Biochemist: A tryptophan in a loop, beside a run of strands, stands out at this site on a signal transduction histidine kinase from Nonomuraea. We start from an 81-residue minibinder.

The target sequence is MRGGRSLAETLGEDLDEWSARTGITVETWALPDHDVPPRLADGIRRALREALANVERFSRPRVVSVAITVSPSGLRMTVADDGEGTGWELAGLRAVFAELGGRVSANHLPGQGTTLTGVVARAR

The starting binder is SFDTSNLTPEQKKKLAKVKKKMPKPKAKTKKELEVNLKLLKEAFPDDTEVVDYLLKMLDNYDDNAYTVSIQLRSIVRKIDQ

Structural biologist: That tryptophan is the target's W29, and the binder meets the site mainly with its fourth helix. All structures and binding effects here are computed, not measured, and may be mistaken.

Biochemist: With I70M and R73Y in that helix, how would the binder fare against the starting design?

Structural biologist: Likely on par, so the start remains the incumbent. M70 keeps isoleucine's contacts with target W29 and S65 and also reaches V66, A67, T78 and A80. Y73 still lies against W29 but lacks arginine's salt bridge to target E27. A gain and a loss may be cancelling.

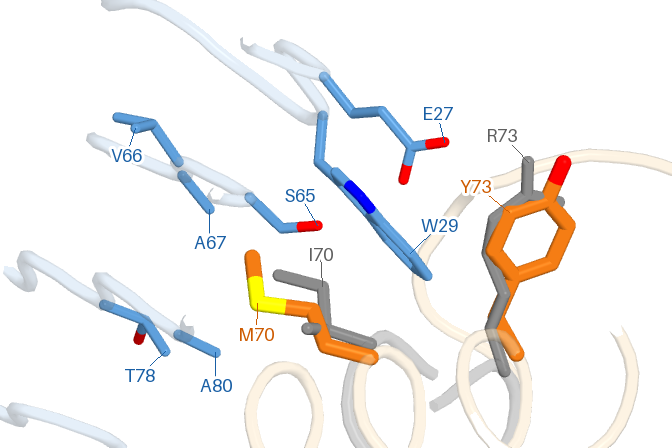
I70M and R73Y near target E27, W29 and S65, with old side chains gray, new ones orange and target residues blue. Only one of the repeated predictions is pictured each time, with dashes for its possible hydrogen bonds; some don't hold up in repeat predictions, and the text doesn't count them.

Biochemist: Would I70W alone be a gain or a loss?

Structural biologist: A predicted loss. The binder can no longer be placed reliably, so the new contacts are unknown. A rigid double ring may be too bulky for the space isoleucine fills by target W29 and S65.

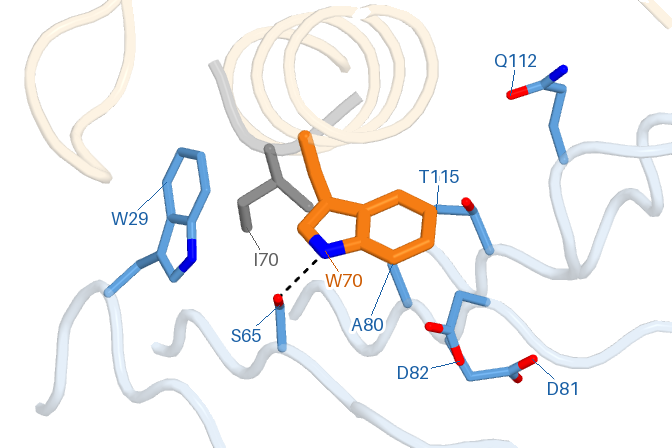
I70W with target W29, S65 and A80.

Biochemist: How does binding shift, if at all, with Y66G?

Structural biologist: It is predicted to fall sharply, and the binder's position becomes uncertain. Y66, in the fourth helix, covers target W29, A30, A67 and T69. Glycine offers no side chain to bury there and may also loosen the helix.

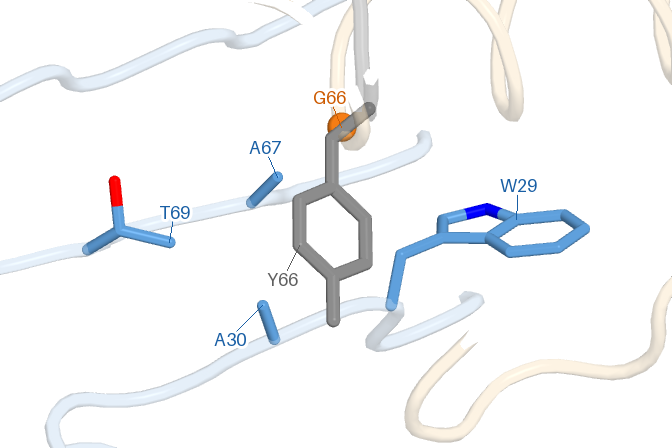
Y66G with target W29, A30, A67 and T69.

Biochemist: How would a design with K24Q and Q71S fare?

Structural biologist: Likely level with the incumbent, which stays. The binder's loop residue 24 loses a faint touch on target T28. In the fourth helix, Q71 hydrogen-bonds to target T115, whereas the shorter serine only grazes T115 and L109. That bond seems dispensable.

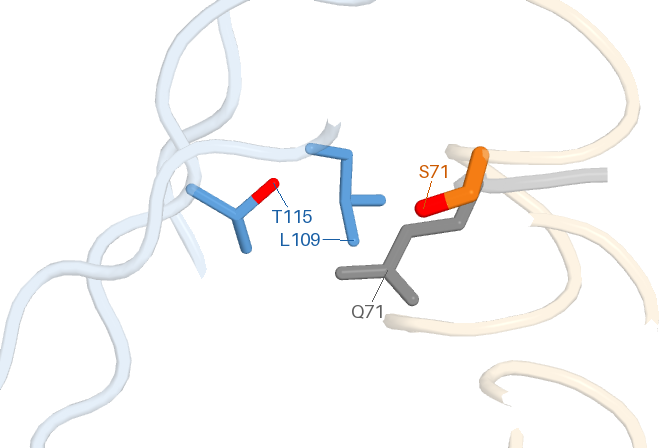
Q71S with target L109 and T115.

Biochemist: Is K78R a gain or a loss?

Structural biologist: Neither, by prediction, and it is not kept. Near the end of the fourth helix, lysine hydrogen-bonds to the backbone of target D82, while arginine bonds to that of G111. Both lie along target G111 and Q112, so either long, positive side chain appears to serve.

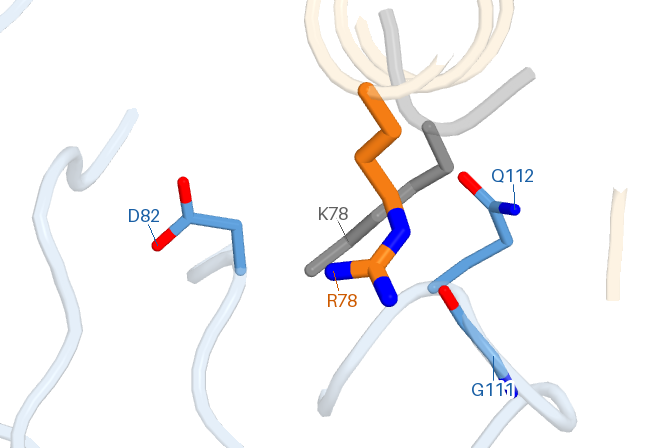
K78R with target D82, G111 and Q112.

Biochemist: Does binding shift with K26R and I70L?

Structural biologist: Downward, in the prediction, with no dependable arrangement to inspect. The binder's loop residue K26 only brushes target W29, while I70 sits against W29 and S65. Leucine's different branching might fit poorly there, but the two replacements cannot be separated.

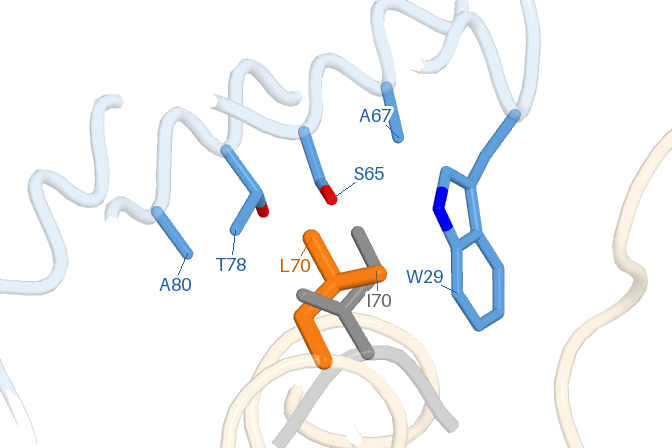
I70L with target W29, S65 and A67.

Biochemist: How would the binder fare with D63E and T67E, both in the fourth helix?

Structural biologist: Likely better, and this design becomes the incumbent. E63 gives up aspartate's hydrogen bond to target S73, keeps the backbone bond to target R76 and adds a salt bridge to that arginine. E67 trades threonine's hydrogen bond to target T78 for one to T117, and rests against T115. Longer acidic side chains plausibly suit this arginine and these hydroxyls, though the credit belongs to the pair.

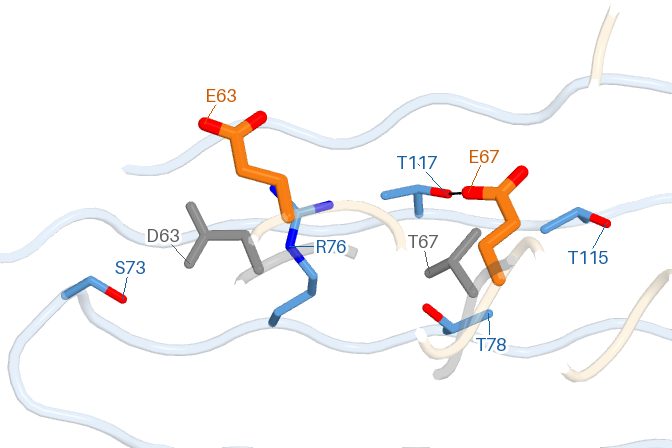
D63E and T67E with target S73, R76, T78, T115 and T117.

Biochemist: From there, is E67D a gain or a loss?

Structural biologist: Neither is expected, so E67 stays. Aspartate leaves target T115, keeps the bond to T117, and adds a hydrogen bond to T78 and a salt bridge to R76. Extra polar contacts need not help, perhaps because the groups must shed water to form them.

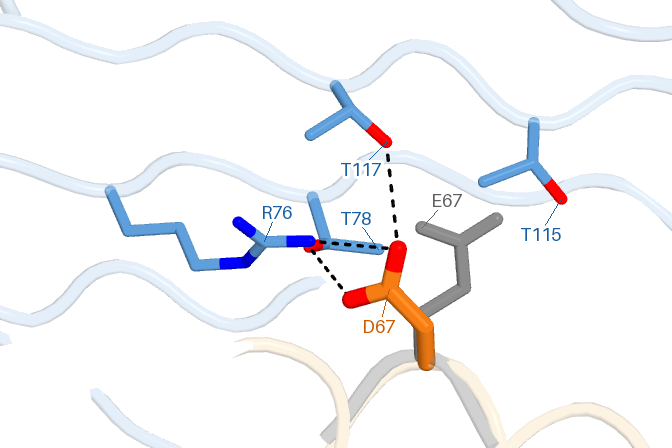
E67D with target R76, T78, T115 and T117.

Biochemist: Which way, if any, does R73I move binding?

Structural biologist: Steeply down, as modelled. Isoleucine still touches target W29 but loses the contact and salt bridge with target E27, which probably explains much of the drop. Tyrosine lacks that bridge too, yet holds level alongside I70M, so its ring or the methionine may compensate.

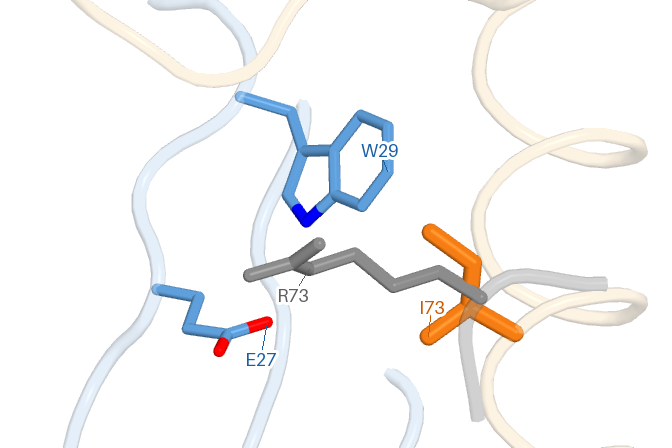
R73I with target E27 and W29.

Biochemist: How would P25A with I75N compare?

Structural biologist: Likely far worse than the incumbent. In the binder's loop, alanine touches target W29 just as proline does. In the fourth helix, I75 leans on target Q112, which asparagine hardly reaches, and binder V50 and K78 also lose contacts with Q112. A floppier loop or the loss of a hydrophobic side chain could be responsible.

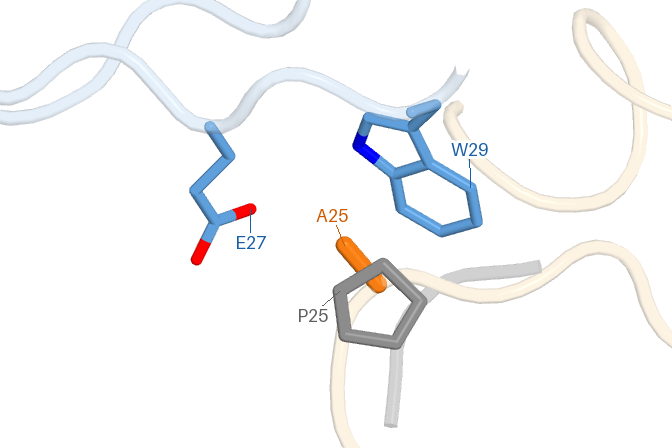
P25A with target E27 and W29.

Biochemist: Would A27V, in the same binder loop, be a gain or a loss?

Structural biologist: A computed gain, making this the incumbent. Both alanine and valine only skim target W29. Binder R77 gains a salt bridge to target D82, and binder K78 a bond to its backbone, but those also appear with E67D without benefit. The contacts leave this result unexplained.

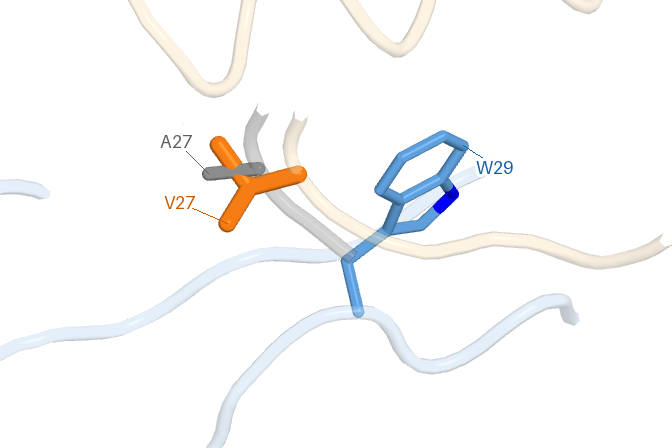
A27V with target W29.

Biochemist: How does binding respond to S69P and R77M?

Structural biologist: It is predicted to drop a long way. Proline keeps serine's contact with target W29, but lacks the backbone amide hydrogen that the fourth helix needs. Further along, R77 forms salt bridges with target E27 and D82 and lies against target V63, whereas methionine finds no lasting partner. Either helix distortion or lost charge pairing could account for it.

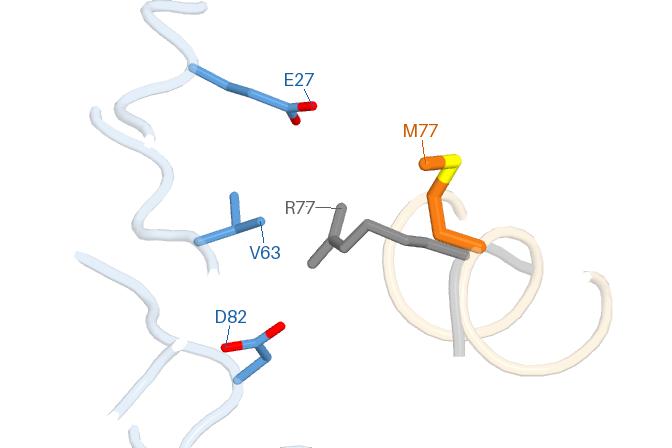
R77M with target E27, V63 and D82.

Biochemist: How would a binder carrying Y66M and I75Q fare?

Structural biologist: Likely worse. Methionine retains target W29 and A67 but misses A30 and T69, which the broad tyrosine ring covers. Q75 turns a faint contact with target Q112 into a hydrogen bond, while binder K78 lets go of target D82 and binder E63 loses its backbone bond to target R76. Thinner coverage at 66 is a plausible contributor.

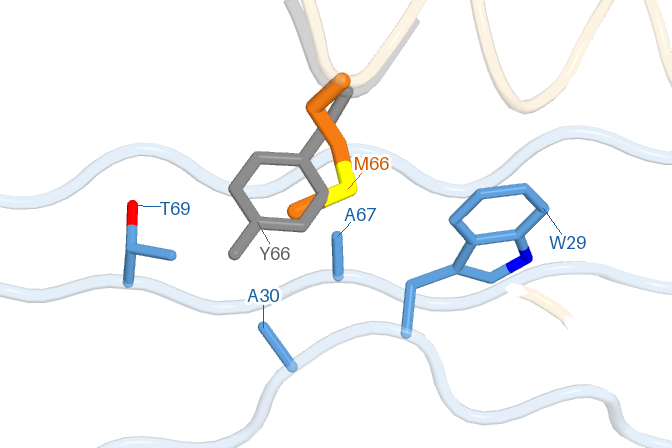
Y66M with target W29, A30, A67 and T69.

Biochemist: Are F2L and R73Q together a gain or a loss?

Structural biologist: A modelled loss. Near the binder's N terminus, leucine drops phenylalanine's slight contact with target Q112. Q73 stays against target W29 but, being neutral, cannot form the salt bridge to E27. That echoes R73I, although F2L may share the blame.

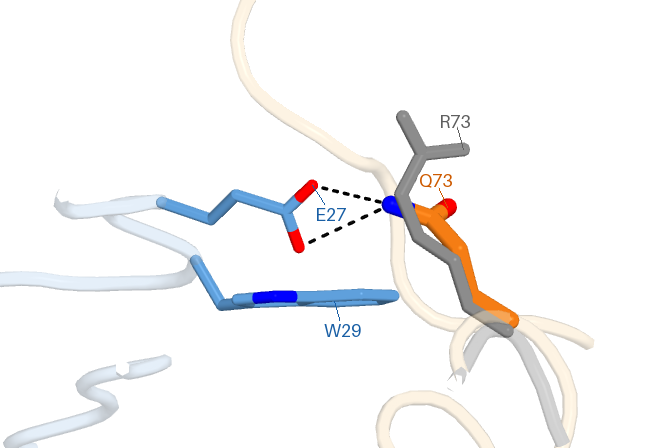
R73Q with target E27 and W29.

Biochemist: Is there any shift with P25D and Y66F?

Structural biologist: A downward one is predicted. Phenylalanine keeps all of tyrosine's partners, target W29, A30, A67 and T69, while D25 largely withdraws from W29. I suspect the loop replacement, which puts a charge where proline meets an aromatic ring, but the missing tyrosine hydroxyl could matter too.

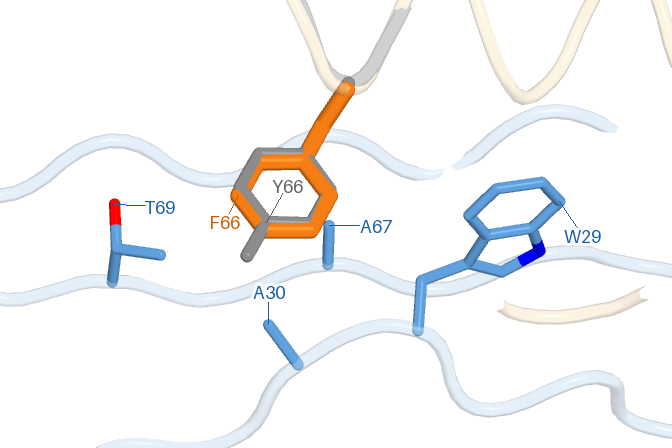
Y66F with target W29, A30, A67 and T69.

Biochemist: How would P23K with S74Q fare?

Structural biologist: Likely better, and it takes over as the incumbent. The binder's loop position 23 has no persistent target contact with either residue. In the fourth helix, S74 scarcely reaches target D82 and Q112, whereas the longer glutamine rests on D82 and hydrogen-bonds to the backbone of Q112. That reach is an attractive explanation, but neither replacement is tested alone.

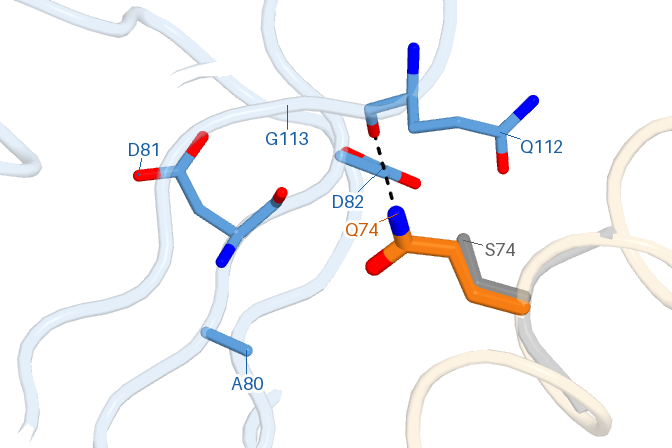
S74Q with target D82, Q112 and G113.

Biochemist: Would Y66H be a gain or a loss?

Structural biologist: A predicted loss. Histidine keeps target A67 and T69, reaches R76 and T78, and hydrogen-bonds to both threonines, but it leaves W29 and A30. Binder M22 and V27 move against W29, while binder Q74 loses its hold on target D82 and Q112. The new polar bonds apparently cannot replace a large ring against the tryptophan.

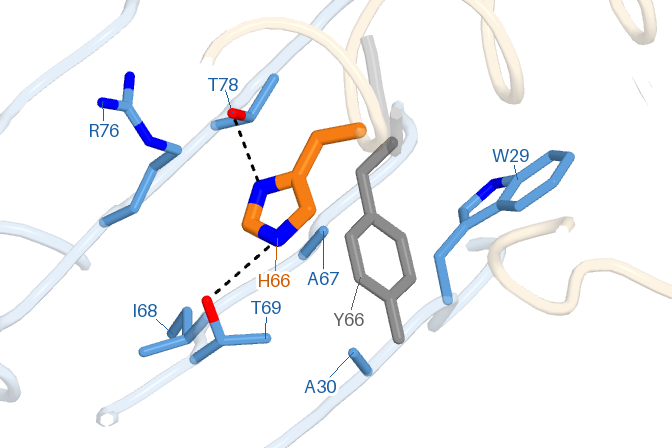
Y66H with target W29, A30, T69, R76 and T78.

Biochemist: Which design comes out best overall?

Structural biologist: The one carrying P23K, A27V, D63E, T67E and S74Q. It is predicted to bind far better than the start, with a confidently modelled interface.

Its sequence is SFDTSNLTPEQKKKLAKVKKKMKKPKVKTKKELEVNLKLLKEAFPDDTEVVDYLLKMLDNYDENAYEVSIQLRQIVRKIDQ

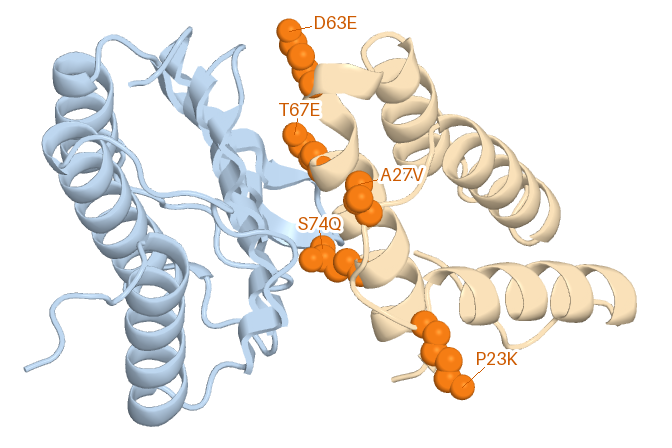
The final complex, with the target pale blue, the binder pale orange and side chains that differ from the start as orange spheres.

Biochemist: So what does this target want from a binder?

Structural biologist: The predictions favor close cover of target W29 by the binder's Y66, I70 and R73, with P25 and S69 alongside. Tyrosine is the best residue tried at 66. Isoleucine suits 70, and methionine is tolerated in company with Y73.

Around that core they favor complementary charges: binder arginines at 73 and 77 facing target E27 and D82, binder E63 facing target R76, and either acid at 67 near target T117. Binder Q74 and a lysine or arginine at 78 engage the target's backbone around Q112. Valine is preferred to alanine at binder position 27, and 71 seems forgiving.

They disfavor glycine or histidine at binder position 66, tryptophan at 70 and isoleucine at 73. Less certainly, since these come in pairs, they argue against replacing the binder's P25 or R77, leucine at 70, a polar residue at 75 and proline within the fourth helix.